# Shaping a minibinder for a trafficking protein particle complex subunit

A lone tryptophan, on a strand beside a largely helical surface, marks the site on our target, a eukaryotic trafficking protein particle complex subunit. The binder is a two-helix, 63-residue minibinder.

Target: MPGTFYFVIVGTKDNPIYEAEFTPQINELNEGSPMKEDQKHLSQFIIHTALDVVDELMWCYKESYLKVVDKFNEWYISAYVTANGMRFMLLHDTTNPEGIKNFFSEVHELYIKVLLNPFYEINSPITSKAFDNKVQQLRRKYLI

Starting binder: NDDEDEEIVEIAILLLELLKKQKKRAKRNKNGKSIKRFKEFKKFVKKFLKKNEKKIIKVLKKQ

All structures and mutation effects come from computational prediction, and none is measured. Each trial is compared with the reference, the best design so far. Mutated residues are the binder's, and their contact partners are the target's.

## Trial 1

Q: E4 touches M35, and E17 lies against F72. What follows from E to D at position 4 and E to A at position 17?

A: The pair is computed to be neutral. D4 only grazes M35, while A17 still meets F72, so neither glutamate seems essential.

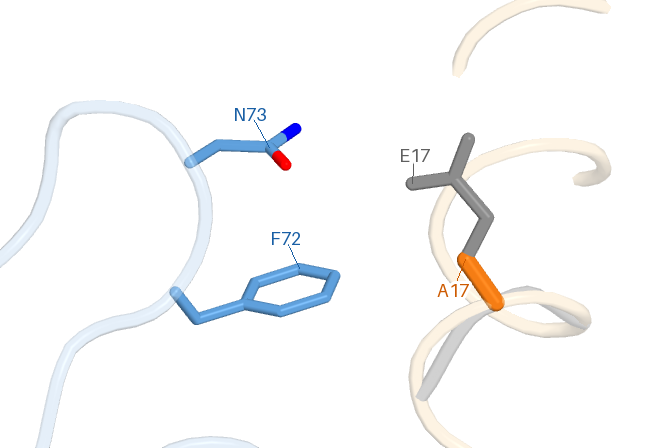
E to A at position 17 near target F72 and N73, with the old side chain gray, the new orange and target residues blue. Here and below, any dashes link polar atoms that lie close in one sampled model; only those that persist from model to model count as bonds in the text.

## Trial 2

Q: I11 touches D38, while K33 pairs with D14 and hydrogen-bonds to the T12 backbone. What about I to H at position 11 with K to N at position 33?

A: This is computed to be strongly unfavorable, with no reliable placement of the binder. Lost charge pairing or a more polar position 11 could be responsible.

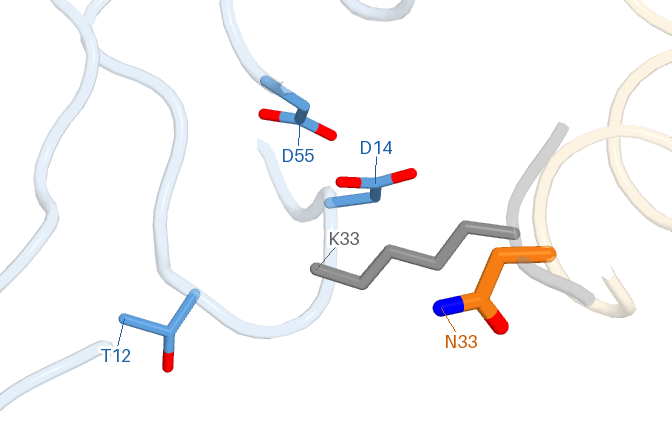
K to N at position 33, overlaid on the earlier pose, with target T12, D14 and D55.

## Trial 3

Q: E17 rests on F72. Does E to Q at position 17 matter?

A: Hardly any change is computed. Q17 keeps the contact, which apparently needs no charge.

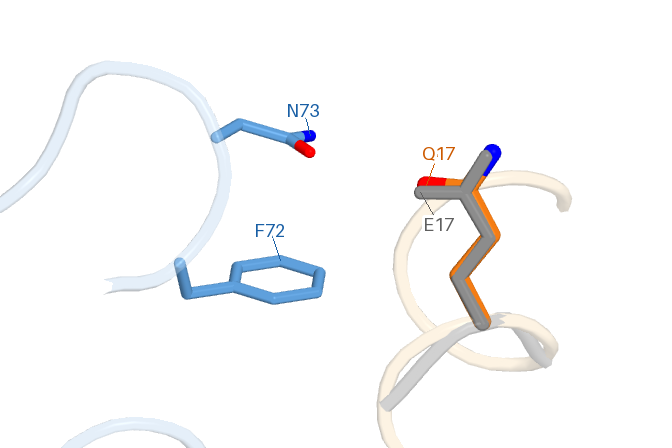
E to Q at position 17, with target F72 and N73.

## Trial 4

Q: F41 and F44 both meet F45, and F44 also touches H41. Suppose we make F to L at positions 41 and 44?

A: The change is computed to be unfavorable, and the pose becomes uncertain. Removing both rings may leave target F45 poorly covered, though neither mutation is tested alone.

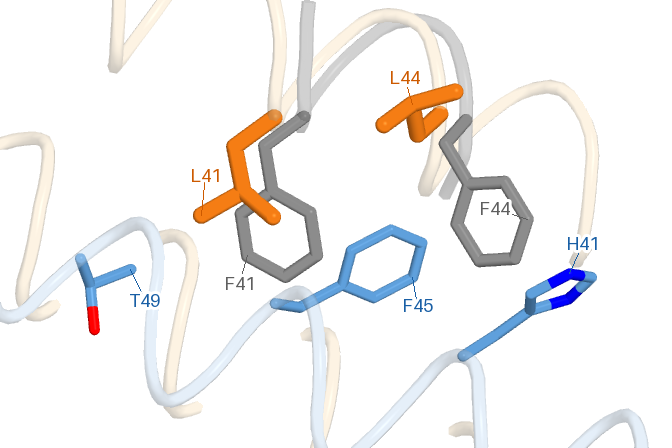
F to L at positions 41 and 44, with target H41, F45 and T49.

## Trial 5

Q: L14 nestles among L42, F72 and W75, and K33 pairs with D14. How do L to S at position 14 and K to L at position 33 fare?

A: Together they are computed to be strongly unfavorable, leaving no trustworthy pose. Serine is small and polar for that hydrophobic patch, and leucine cannot form a salt bridge, so either could explain it.

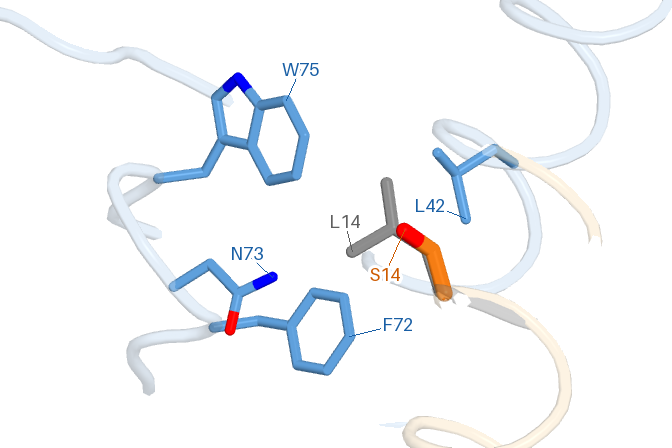
L to S at position 14, overlaid on the earlier pose, with target L42, F72, N73 and W75.

## Trial 6

Q: Q22 touches T49, F41 touches F45, and R37 forms salt bridges with D14, D52 and D55. What of Q to H at position 22, R to N at position 37 and F to L at position 41?

A: The combination is computed to be unfavorable, and its placement is unresolved. Losing arginine's positive charge amid the aspartates is a plausible cause, but is not isolated.

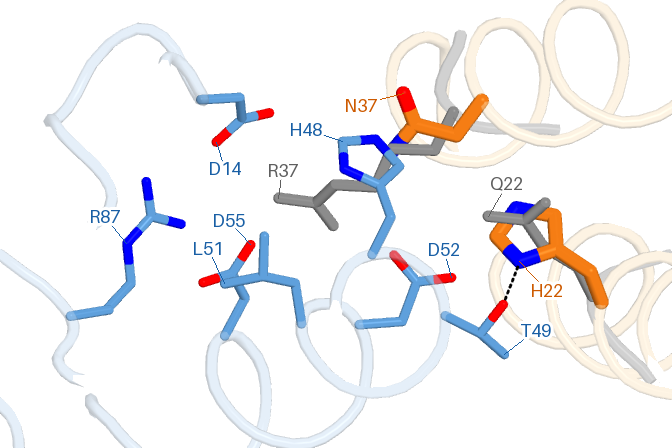
R to N at position 37 and Q to H at position 22, with target residues including D14, T49, D52 and D55.

## Trial 7

Q: L15 leans on L42. What does L to V at position 15 do?

A: It is computed to be neutral. V15 scarcely reaches L42, and binder Q22 gains a hydrogen bond to T49. The leucine contact looks dispensable.

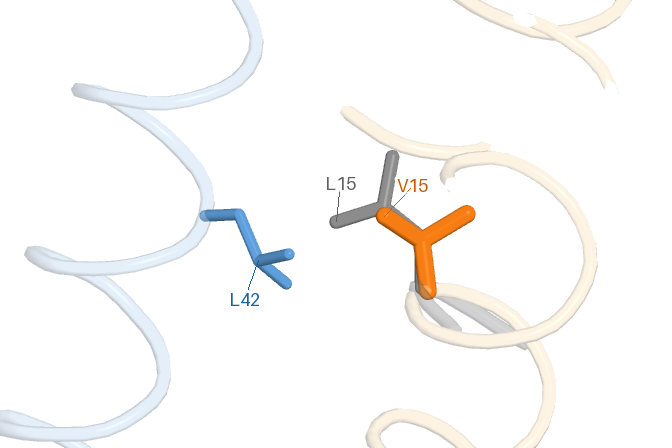
L to V at position 15, with target L42.

## Trial 8

Q: N29 hydrogen-bonds to E56. What happens with N to F at position 29?

A: This single mutation is computed to be favorable and gives the new reference. F29 lies against D52 and E56. Acidic side chains have carbon stems, and covering them may be worth more than an exposed hydrogen bond.

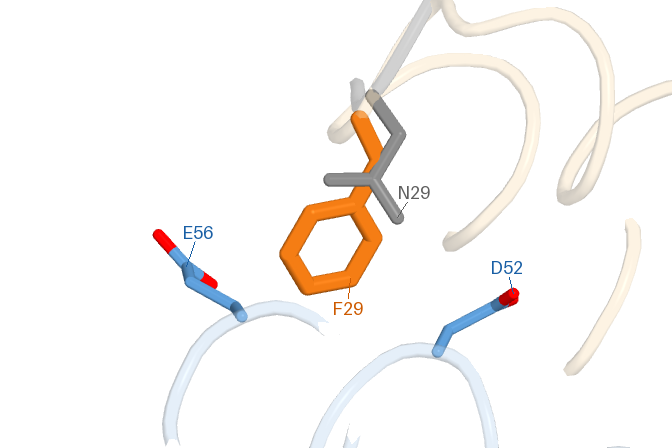
N to F at position 29, with target D52 and E56.

## Trial 9

Q: L15 touches L42, S34 hydrogen-bonds to D52, and F48 touches D38. What about L to F at position 15, S to A at position 34 and F to M at position 48?

A: The net computed effect is negligible. F15 reaches H41 as well as L42, but A34 and M48 only brush their partners, and binder L14 loses W75. Gains and losses may cancel.

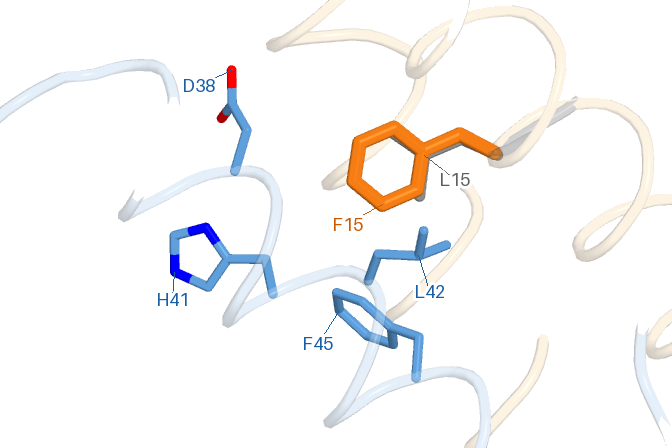
L to F at position 15, with target D38, H41, L42 and F45.

## Trial 10

Q: F41 meets F45, and F48 meets D38. Where do F to S at position 41 and F to V at position 48 lead?

A: The result is computed to be unfavorable. S41 still touches F45, but V48 has no lasting partner, and binder L18, Q22 and R25 stop packing against T49. The smaller side chains may let the binder shift.

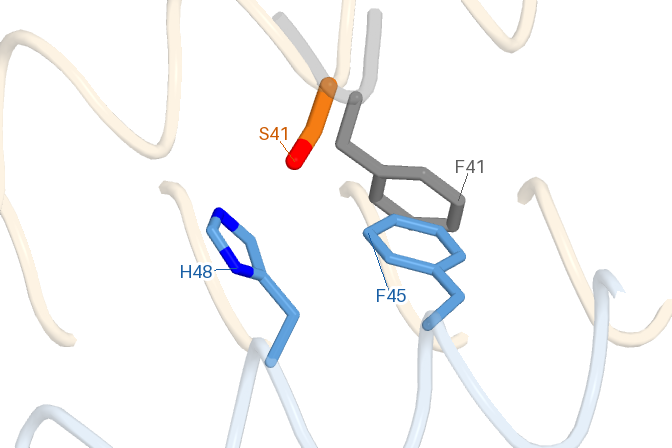
F to S at position 41, with target F45 and H48.

## Trial 11

Q: E7 and I8 touch M35, and F41 touches F45. How about E to A at position 7, I to F at position 8 and F to L at position 41?

A: The set is computed to be favorable and becomes the reference. Each new residue keeps the same partner. Binder L14 adds N73, and Q22 hydrogen-bonds to T49 and D52. Credit cannot be divided, but leucine at 41 is evidently acceptable here, with binder F44 intact.

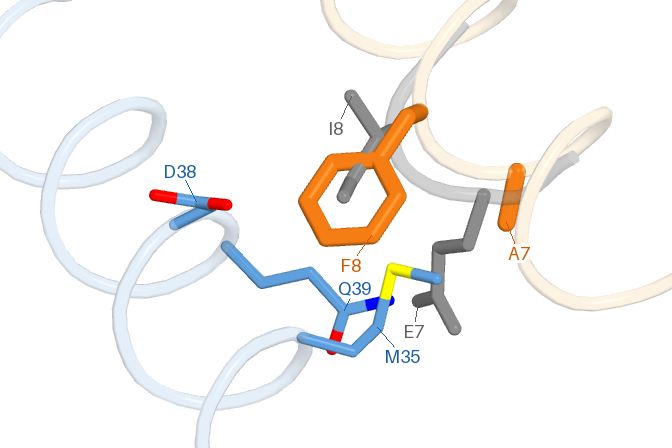
I to F at position 8 and E to A at position 7, with target M35, D38 and Q39.

## Trial 12

Q: F8 lies against M35. What comes of F to V at position 8?

A: The computed outcome is about level. V8 hardly touches M35, while binder K33 picks up a salt bridge with D14. The ring seems optional.

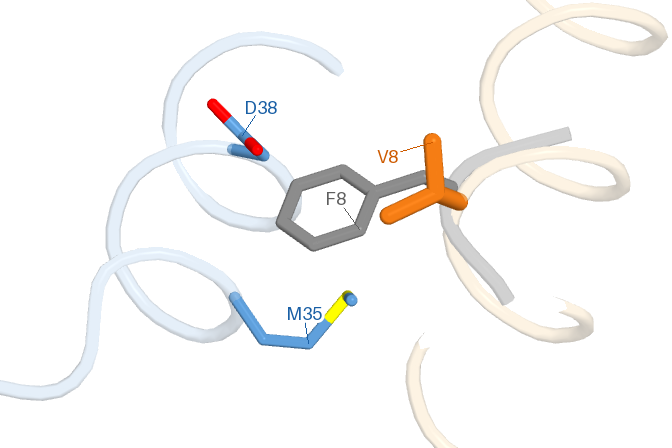
F to V at position 8, with target M35 and D38.

## Trial 13

Q: F48 rests against D38. What does F to K at position 48 bring?

A: No appreciable difference is computed. K48 forms a salt bridge with D38, while binder F8 loses M35. Charge pairing may simply substitute for packing.

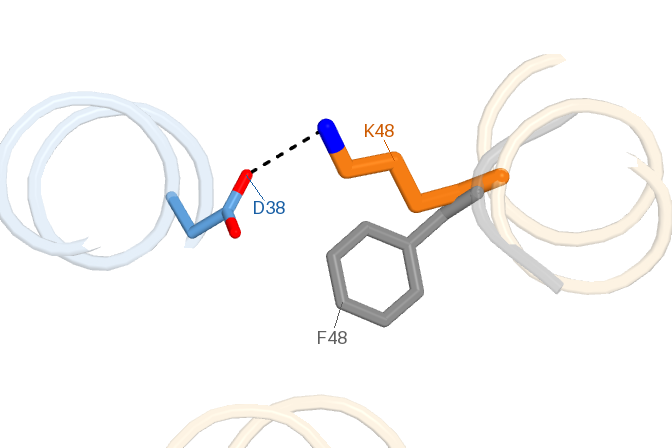
F to K at position 48, with target D38.

## Trial 14

Q: I11 now only skims M35, D38 and Q39, while Q22 hydrogen-bonds to T49 and D52. What about I to L at position 11 with Q to S at position 22?

A: Computed to be favorable, this pair enters the reference. L11 settles against M35, D38 and L42, whereas S22 hardly reaches T49. Leucine branches farther from the backbone, and its fit may outweigh the lost hydrogen bonds, though the mutations are not separated.

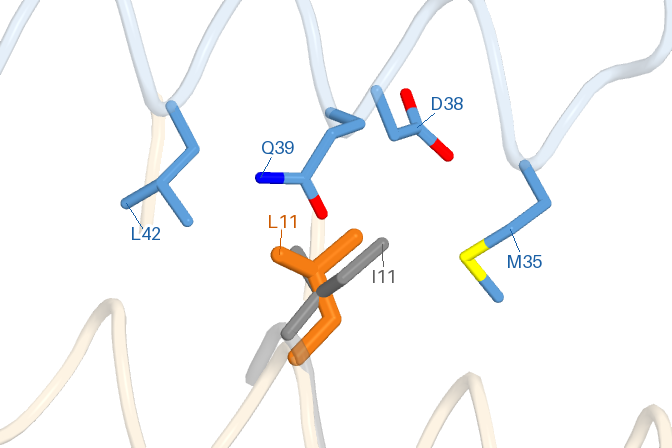
I to L at position 11, with target M35, D38, Q39 and L42.

## Trial 15

Q: R25 pairs with D70, touches D52 and hydrogen-bonds to the T49 backbone, while L41 meets F45. What follows R to Y at position 25 and L to I at position 41?

A: This is computed to be strongly unfavorable, with no dependable pose. Tyrosine lacks the charge to pair with D70, and isoleucine's branching may also fit poorly.

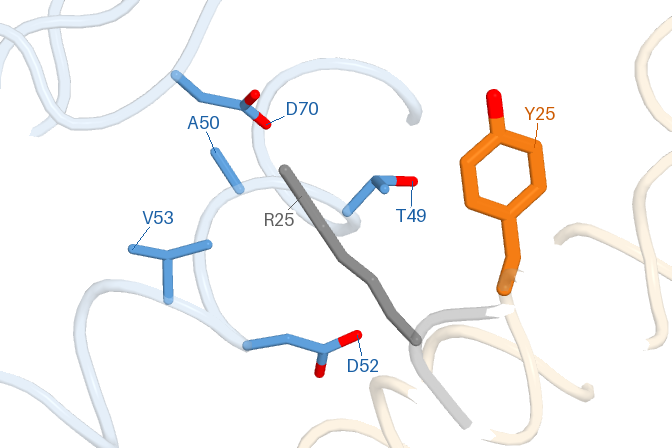
R to Y at position 25, overlaid on the earlier pose, with target T49, A50, D52, V53 and D70.

## Trial 16

Q: E40 just brushes F45, and K51 has no consistent partner. Do E to D at position 40 and K to R at position 51 matter?

A: They are computed to be favorable, and both carry forward. D40 stays marginal, while R51 forms a salt bridge with D38. Arginine's broad charged tip may explain the gain, although it is not tested alone.

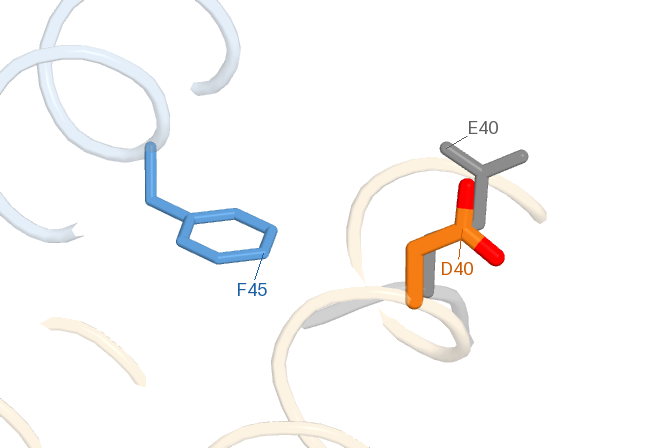
E to D at position 40, with target F45.

## Trial 17

Q: F8 touches M35, E17 touches F72, and R25 pairs with D70. What about F to V at position 8, E to Q at position 17 and R to Y at position 25?

A: The trio is computed to be unfavorable. V8 grazes M35 and Q17 keeps F72. Y25 lies against T49, D52 and V53, but offers D70 a hydrogen bond in place of the salt bridge, and binder L14 loses F72. The other two mutations were individually neutral in earlier references, so tyrosine is the likeliest cause.

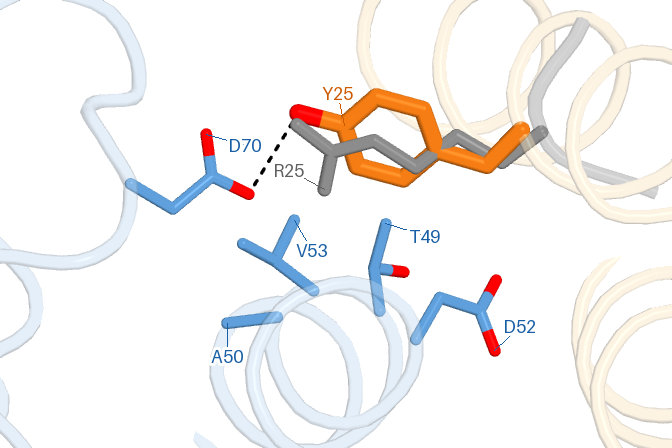
R to Y at position 25, with target T49, A50, D52, V53 and D70.

## What the target wants

The best design comes from trial 16 and also carries the mutations of trials 8, 11 and 14. It is computed to be far more favorable than the start, with a confidently predicted interface.

Final binder: NDDEDEAFVELAILLLELLKKSKKRAKRFKNGKSIKRFKDLKKFVKKFLKRNEKKIIKVLKKQ

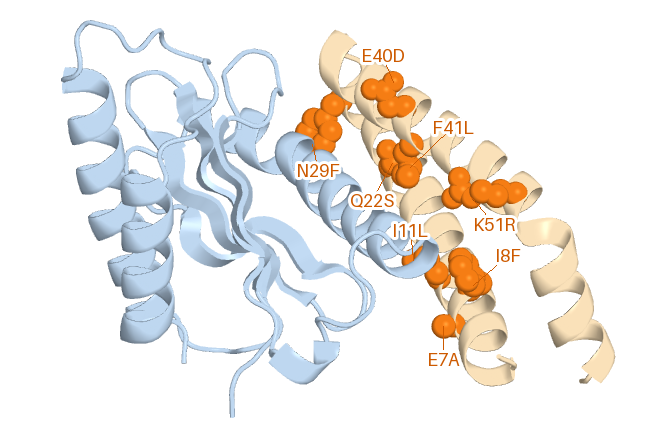
The final complex, with the target pale blue, the binder pale orange and side chains changed from the start as orange spheres.

The predictions favor a hydrophobic center. Binder L11, L14 and L18 together cover target L42, F45, I46, F72 and W75, while binder L41 and F44 also meet F45. At the edge, they favor phenylalanine at binder position 29, against target D52 and E56.

Around that center, the favored design answers target acids with positive side chains: binder K21 and R25 at D70, K33 at D14, R37 at D14, D52 and D55, and R51 at D38. Binder positions 4, 8, 15, 17 and 48 appear more forgiving.

The predictions argue against removing the charge at binder positions 25, 33 or 37, placing polar residues at 11 or 14, and shrinking 41 together with 44 or 48. These cautions come from combined mutations, so each position's share remains uncertain.